Shaping a nanobody to a cyanobacterial nucleotidyl transferase domain

A histidine sits on a loop of this target, just ahead of a helix that begins with a pair of leucines. Its ring can both stack and form hydrogen bonds, offering a binder a polar handhold beside a greasy patch. The target is a polymerase nucleotidyl transferase domain-containing protein from Cyanobacteriota, and the sequence may represent just one domain.

Target: MPPSLHKGGHKVHTPHTEQIRSDLVSAAPPSSIRERLAALRPDVLELAHRHGASNLRVYGSIATGLEHESSDLDLLVDLSPEHSLLGVISLRQDLEDLLGCSVDVTEETSLHPLIRDEILGQAVVL

Starting nanobody: QVQLVESGGGLVQAGGSLRLSCAASRSIDSIRYIGWYRQAPGKQRELVADIGTTGSGGYADSVKGRFTIARDNAKNTAYLQMNSLKPEDTAVYYCNAVIGKFYRPELWGQGTQVTVSS

A model of the two together, with the target as the first chain:
Amino acid sequence: MPPSLHKGGHKVHTPHTEQIRSDLVSAAPPSSIRERLAALRPDVLELAHRHGASNLRVYGSIATGLEHESSDLDLLVDLSPEHSLLGVISLRQDLEDLLGCSVDVTEETSLHPLIRDEILGQAVVL
Amino acid sequence: QVQLVESGGGLVQAGGSLRLSCAASRSIDSIRYIGWYRQAPGKQRELVADIGTTGSGGYADSVKGRFTIARDNAKNTAYLQMNSLKPEDTAVYYCNAVIGKFYRPELWGQGTQVTVSS
Repeated sequence: MPPSLHKGGHKVHTPHTEQIRSDLVSAAPPSSIRERLAALRPDVLELAHRHGASNLRVYGSIATGLEHESSDLDLLVDLSPEHSLLGVISLRQDLEDLLGCSVDVTEETSLHPLIRDEILGQAVVL
Repeated sequence: QVQLVESGGGLVQAGGSLRLSCAASRSIDSIRYIGWYRQAPGKQRELVADIGTTGSGGYADSVKGRFTIARDNAKNTAYLQMNSLKPEDTAVYYCNAVIGKFYRPELWGQGTQVTVSS
């Protein structure tokens, strides 16, 4: 049974000749940032909740499908009134460690007014 | 350009107190967070306290309950009150400011030494 395209990125568009099930240990391409984000979504949401962040949305190259290996994960969040800088820095660091990519955390009100509607229109709820 | 100048460091016995000041050369109304980092010899710089524009502050677990951060916008100054000091609090203390939306330190002071003797 061929695996579904659970991994994104560089694997998905070649013709598939599925190996026998016992060969599942064969090398696969490294998972994309998008695939890692999907697989680790519960952990991402838990880290965010722990640090007072909610309503996580993805924008930028990963939301638009233009990402590459070195792309940042751009997250739009709501922060509780009780949040701290330490908490936001820790969230960013924990997410970077978890996902293996650079992460930027932004609030909706911090978006430049000229691009705010575009960013919100492209944003994908995590 | 905003410049930050720390003062108030020195030598103190364990159990004592110090109050660090961080004076900004311009208004701090546009500064989202003022933070205090410390760096002991051979260790990485760590954020120990921060305060935002609303007066809400964060503290590292190692200093919670002993340190208090405050900002006085009229004086363009932030303060770190350090009580019940321990020898492990010995470090160079750096004030920093976060102005931008990416929650990253952007402006640093030169540092002030705090030494806690047993």

The structures and outcomes here were all computed, and no affinity measurement backs these predictions. Residues are numbered sequentially along each chain, without an antibody numbering scheme.

In the starting model, the nanobody's Y33 met that histidine, H83, while its framework L47 and CDR2 D50 lay against the leucines, L85 and L86. Its R32 and Y103 reached the target's E107. Each mutant was compared with its parent, the best design up to that point.

1. D50G, in CDR2, lowered predicted affinity. The aspartate had rested against the target's S84 and L85 and hydrogen-bonded to the backbone of L85 and L86. With glycine, the nanobody could not be placed with confidence. Exposed backbone NH groups at the start of a helix are natural partners for a carboxylate, so the substitution probably removed an anchor.

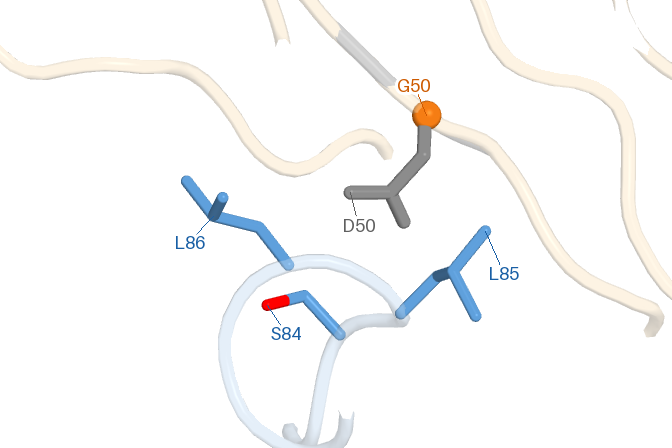
D50G laid onto the parent's pose near target S84, L85 and L86, with the old side chain gray, the new one orange and target residues blue. These views use one predicted model apiece and draw its polar contacts as dashes; some don't hold up in repeat predictions, and the text doesn't count them.

2. Y59F, also in CDR2, left predicted affinity about the same. Both rings only grazed the target's L86, which suggests that the tyrosine hydroxyl contributed little. The parent was kept.

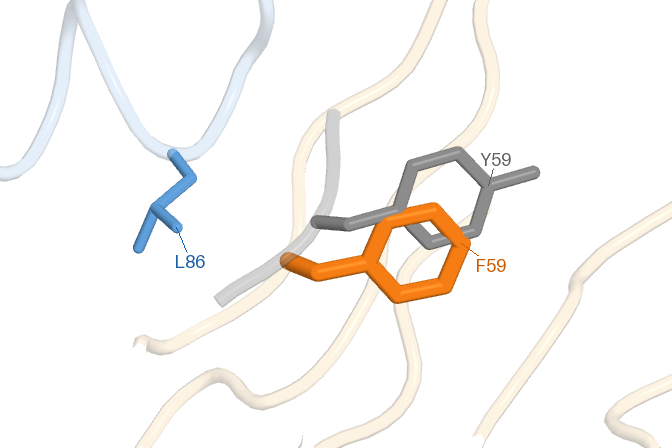
Y59F beside target L86.

3. Y103A, in CDR3, was predicted to destabilize the complex. The tyrosine had lain against the target's L79, L85 and V88 and hydrogen-bonded to E107, and the mutant had no reliable pose. A methyl group could replace neither the ring nor its hydroxyl, and this parent seems to have depended on those contacts.

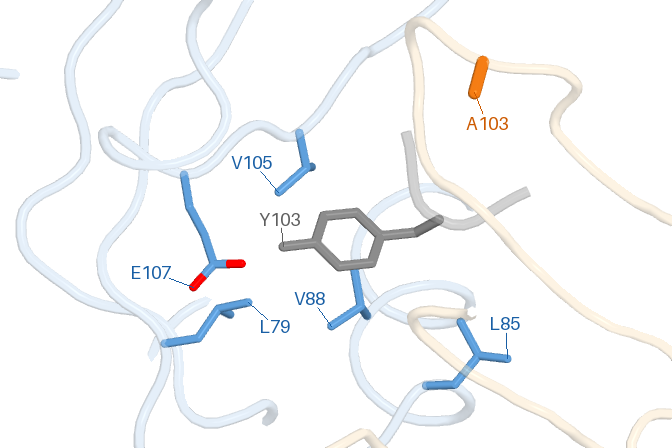
Y103A laid onto the parent's pose, with target L79, L85, V88, V105 and E107.

4. With Y33V, in CDR1, predicted affinity fell. Tyrosine had hydrogen-bonded to the target's H83 and pressed against both H83 and L85, serving the polar and greasy sides of the site at once. Valine is shorter and has no polar tip, which may be why no dependable pose emerged.

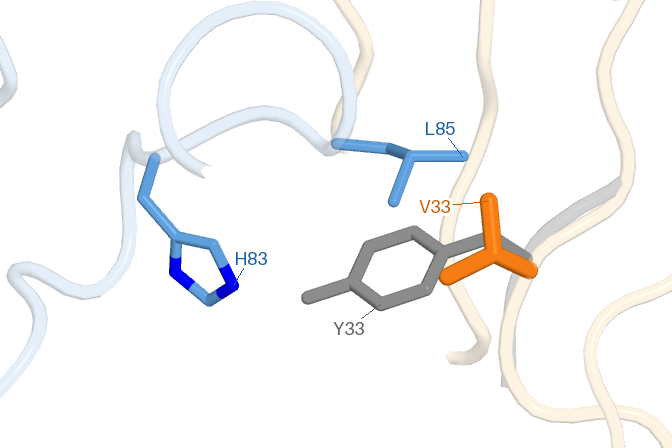
Y33V laid onto the parent's pose, with target H83 and L85.

5. K101N, in CDR3, raised predicted affinity. Lysine had leaned on the target's S110, whereas asparagine made no lasting contact, so the contacts do not explain the gain. Perhaps a long, positively charged side chain was awkward here. This mutant became the parent.

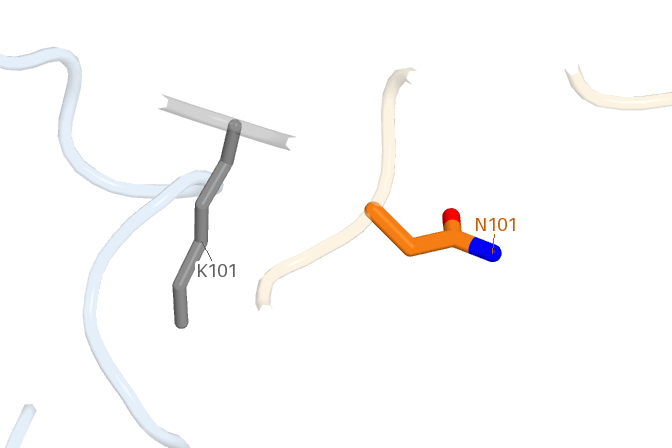
K101N with the old binder laid onto the new pose and no target residue close enough to draw.

6. G52N, in CDR2, was predicted to stabilize the complex. Glycine had made no consistent contact, but asparagine hydrogen-bonded to the backbone of the target's P81 and H83. An amide can both donate and accept hydrogen bonds, which suits a loop with exposed peptide groups. N52 was carried forward.

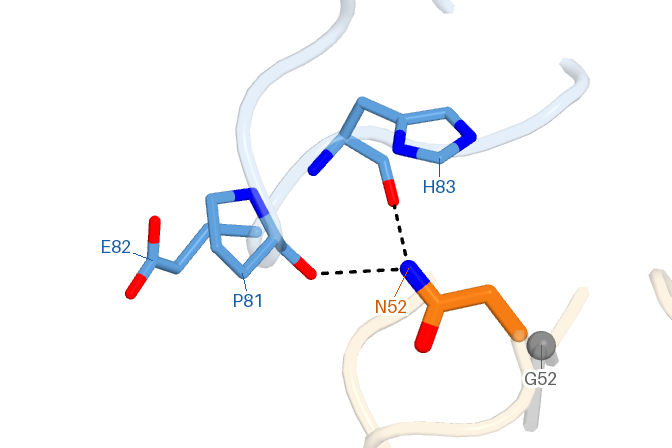
G52N beside target P81, E82 and H83.

7. Predicted affinity fell with R32L, in CDR1. Arginine had formed a salt bridge with the target's E107, while leucine merely brushed S110. Losing the charge pair is the likely cause, and R32 stayed.

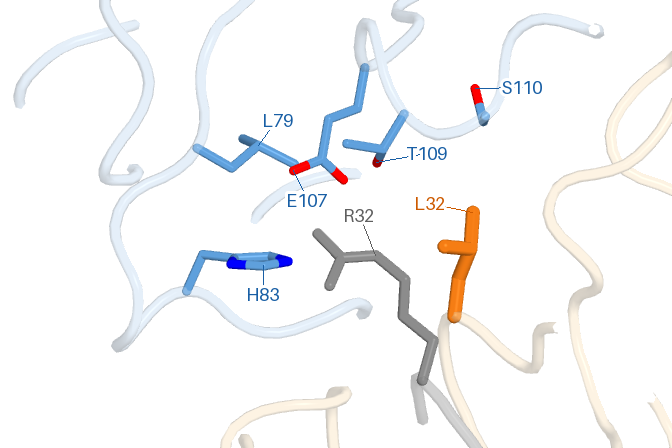
R32L with target L79, H83, E107, T109 and S110.

8. N52S was predicted to destabilize the complex. The backbone hydrogen bonds to the target's P81 and H83 disappeared, and serine found no steady partner. The pose shifted, and the nanobody's S56 picked up a bond to the H83 backbone, apparently too little to compensate. Serine is polar but probably lacked asparagine's reach.

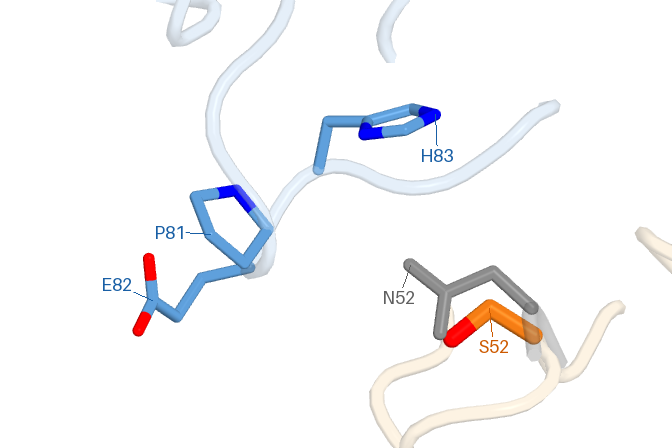
N52S beside target P81, E82 and H83.

9. N101R sent predicted affinity sharply down. In the current parent, N101 had settled against the target's T109, whereas arginine only skimmed S110. The nanobody's Y103 regained a hydrogen bond to E107, which did not rescue the mutant. Together with the lysine result, this suggests that long, positive side chains fit position 101 poorly, although the contacts hardly account for so large a drop.

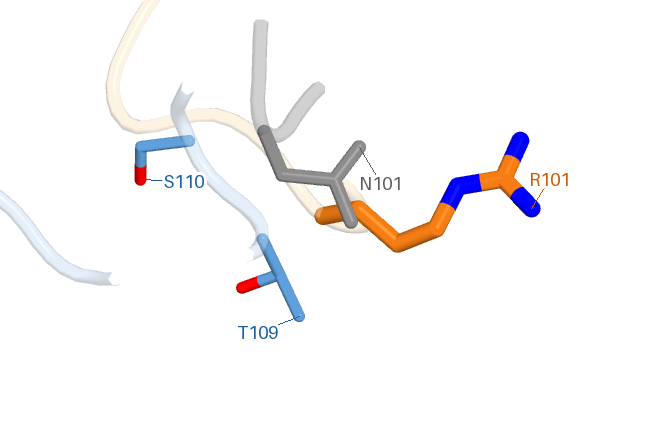
N101R near target T109 and S110.

10. S56G and G57A in CDR2, combined with G100A in CDR3, raised predicted affinity. S56 had rested on the target's E82, and G56 lightly touched P81, E82 and H83. Position 57 went from grazing S84 to grazing E82 and H83 as well, while position 100 made no steady contact either way. The nanobody's N52, meanwhile, gained packing and a further hydrogen bond with H83. CDR2 may have settled more snugly around the histidine, but no single substitution can take the credit. All three entered the parent.

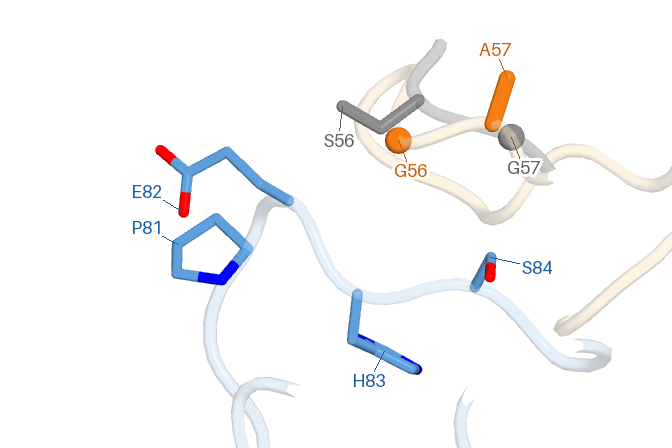
S56G and G57A along target P81, E82, H83 and S84.

11. Y103G was predicted to stabilize the complex. By now the tyrosine had left its original contacts and only grazed the target's H112. Glycine formed a backbone-to-backbone hydrogen bond with S110, and the nanobody's R104 gained a hydrogen bond to T109. Alanine had been costly here when the ring was well seated. With the ring largely idle, a flexible glycine probably let CDR3 approach more closely. G103 was carried forward.

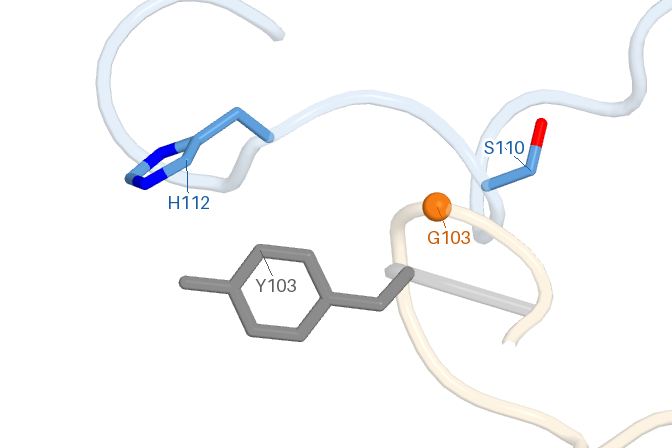
Y103G near target S110 and H112.

12. The CDR3 combination of N101G, F102M and R104K lowered predicted affinity. Position 101 touched the target's T109 and S110 lightly before and after. F102 had nestled against S110, H112 and P113, and R104 had formed a salt bridge with E107, hydrogen-bonded to T109 and leaned on S110. Methionine and lysine each only brushed S110, and the backbone bond from the nanobody's G103 was lost. The flat ring and the branched guanidinium may both have mattered, but this mutant cannot separate the substitutions.

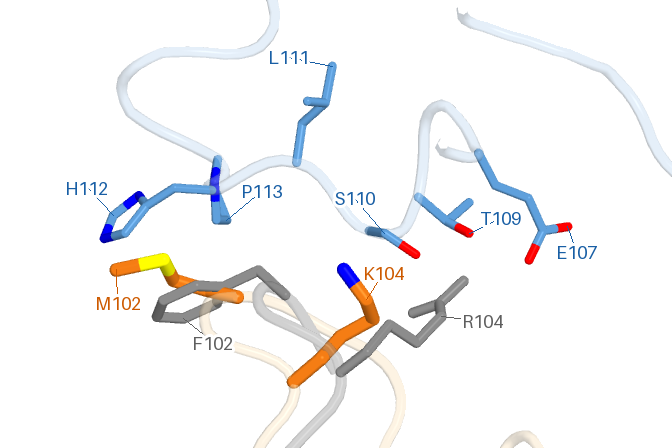
F102M and R104K with target E107, T109, S110, L111, H112 and P113.

13. Y33W in CDR1, with G58A and Y59Q in CDR2, was predicted to destabilize the complex severely. Tryptophan packed against the target's S84 and V88 as well as H83 and L85, but its hydrogen bond went to the H83 backbone. Position 58 still grazed S84 and L86, and position 59 still grazed L86. The pose shifted: the nanobody's R32 bonded to the backbone of S80 and P81, and its N52 traded its hold on H83 for the E82 backbone. The larger ring may have displaced N52, though the other substitutions could share responsibility.

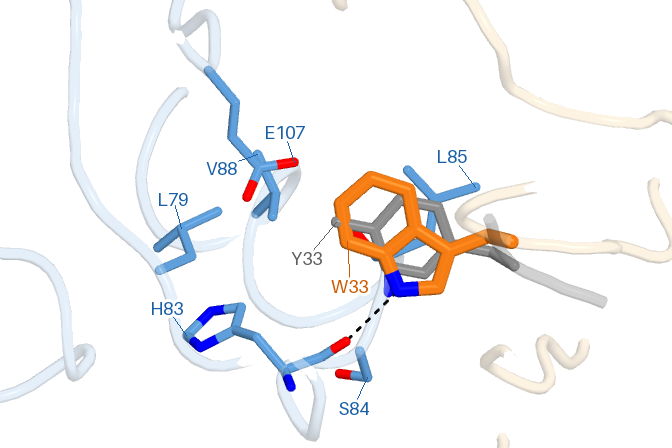
Y33W with target L79, H83, S84, L85, V88 and E107.

14. R104I lowered predicted affinity. Arginine's contacts with the target's E107, T109 and S110 vanished, and isoleucine made no lasting ones. The nanobody's F102 and G103 also lost their hold on S110, suggesting that the arginine helped to pin the neighboring stretch of CDR3 in place.

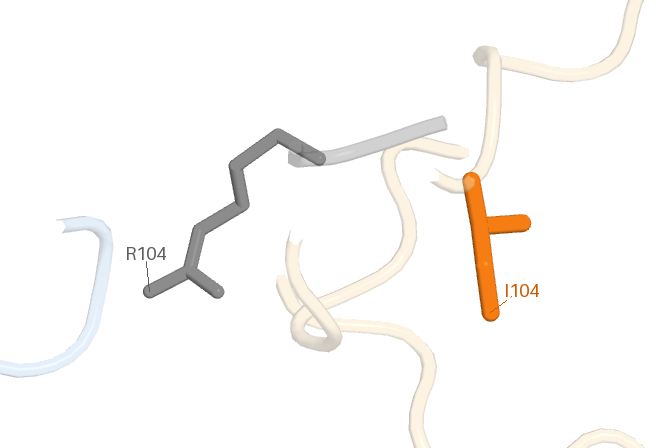
R104I with the old binder laid onto the new pose and no target residue close enough to draw.

15. With Y33H, predicted affinity fell steeply. Histidine kept the hydrogen bond to the target's H83 and the packing on H83 and L85, and it added S84. Yet the nanobody's N52 lost its packing and hydrogen bond with the H83 side chain, as it had in the tryptophan mutant. Tyrosine may hold H83 in an orientation that N52 can use, so similar contacts at position 33 can conceal a loss nearby.

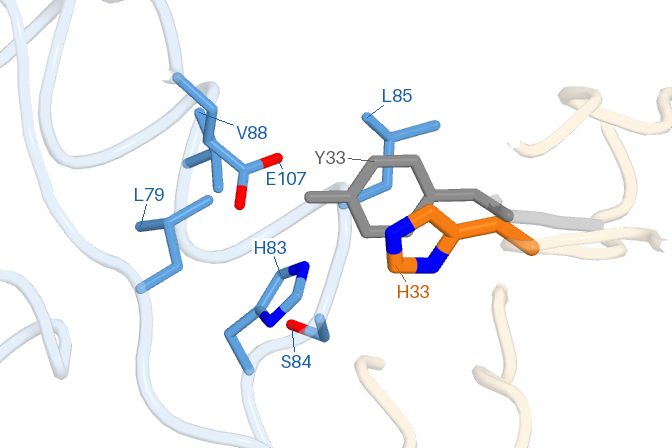
Y33H with target L79, H83, S84, L85, V88 and E107.

16. R104Y was predicted to destabilize the complex. Tyrosine kept none of arginine's contacts with the target's E107, T109 and S110, and the nanobody's F102 and G103 again let go of S110. A neutral ring, even with a hydroxyl, apparently could not stand in for the guanidinium. The parent kept R104.

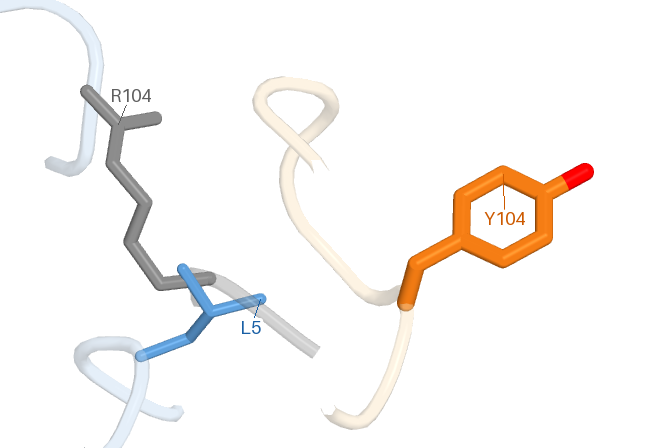
R104Y with the old binder laid onto the new pose and target L5 drawn.

The best design was mutant 11, carrying G52N, S56G, G57A, G100A, K101N and Y103G. Its predicted affinity was far above that of the starting nanobody, and its interface was modelled with confidence.

Final nanobody: QVQLVESGGGLVQAGGSLRLSCAASRSIDSIRYIGWYRQAPGKQRELVADINTTGGAGYADSVKGRFTIARDNAKNTAYLQMNSLKPEDTAVYYCNAVIANFGRPELWGQGTQVTVSS

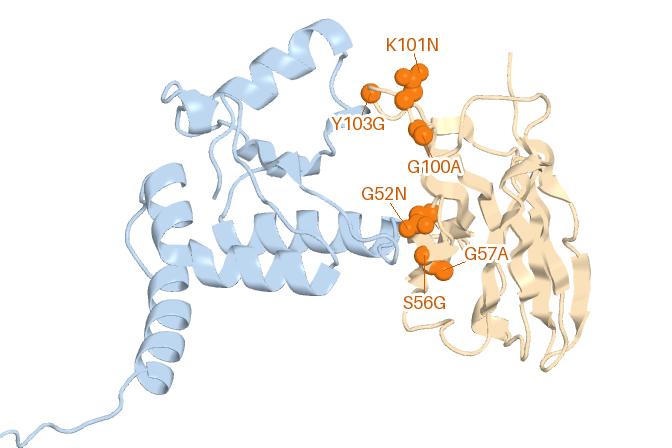
The final complex, with the target pale blue, the nanobody pale orange and side chains that differ from the start as orange spheres.

The predictions favor a binder that grips two neighboring stretches of this target. Along target residues P81 to L86, they favor tyrosine at binder position 33 and asparagine at 52 to share H83, and aspartate at 50 to meet the backbone at the start of the helix. In the final model, the binder's L47 also covered the leucine pair and its T54 bonded to the P81 backbone, though neither was varied.

Along target residues E107 to P113, the predictions favor arginines at binder positions 32 and 104 to pair with E107, and glycine at 103 to bring the backbone to S110 once the tyrosine there has lost its seat. Phenylalanine at 102 covered H112 and P113, but was never tested alone. They disfavor glycine at 50, glycine or serine at 52, long positive side chains at 101, uncharged replacements for either arginine, and substitutes for Y33, even rings that appear to keep its contacts.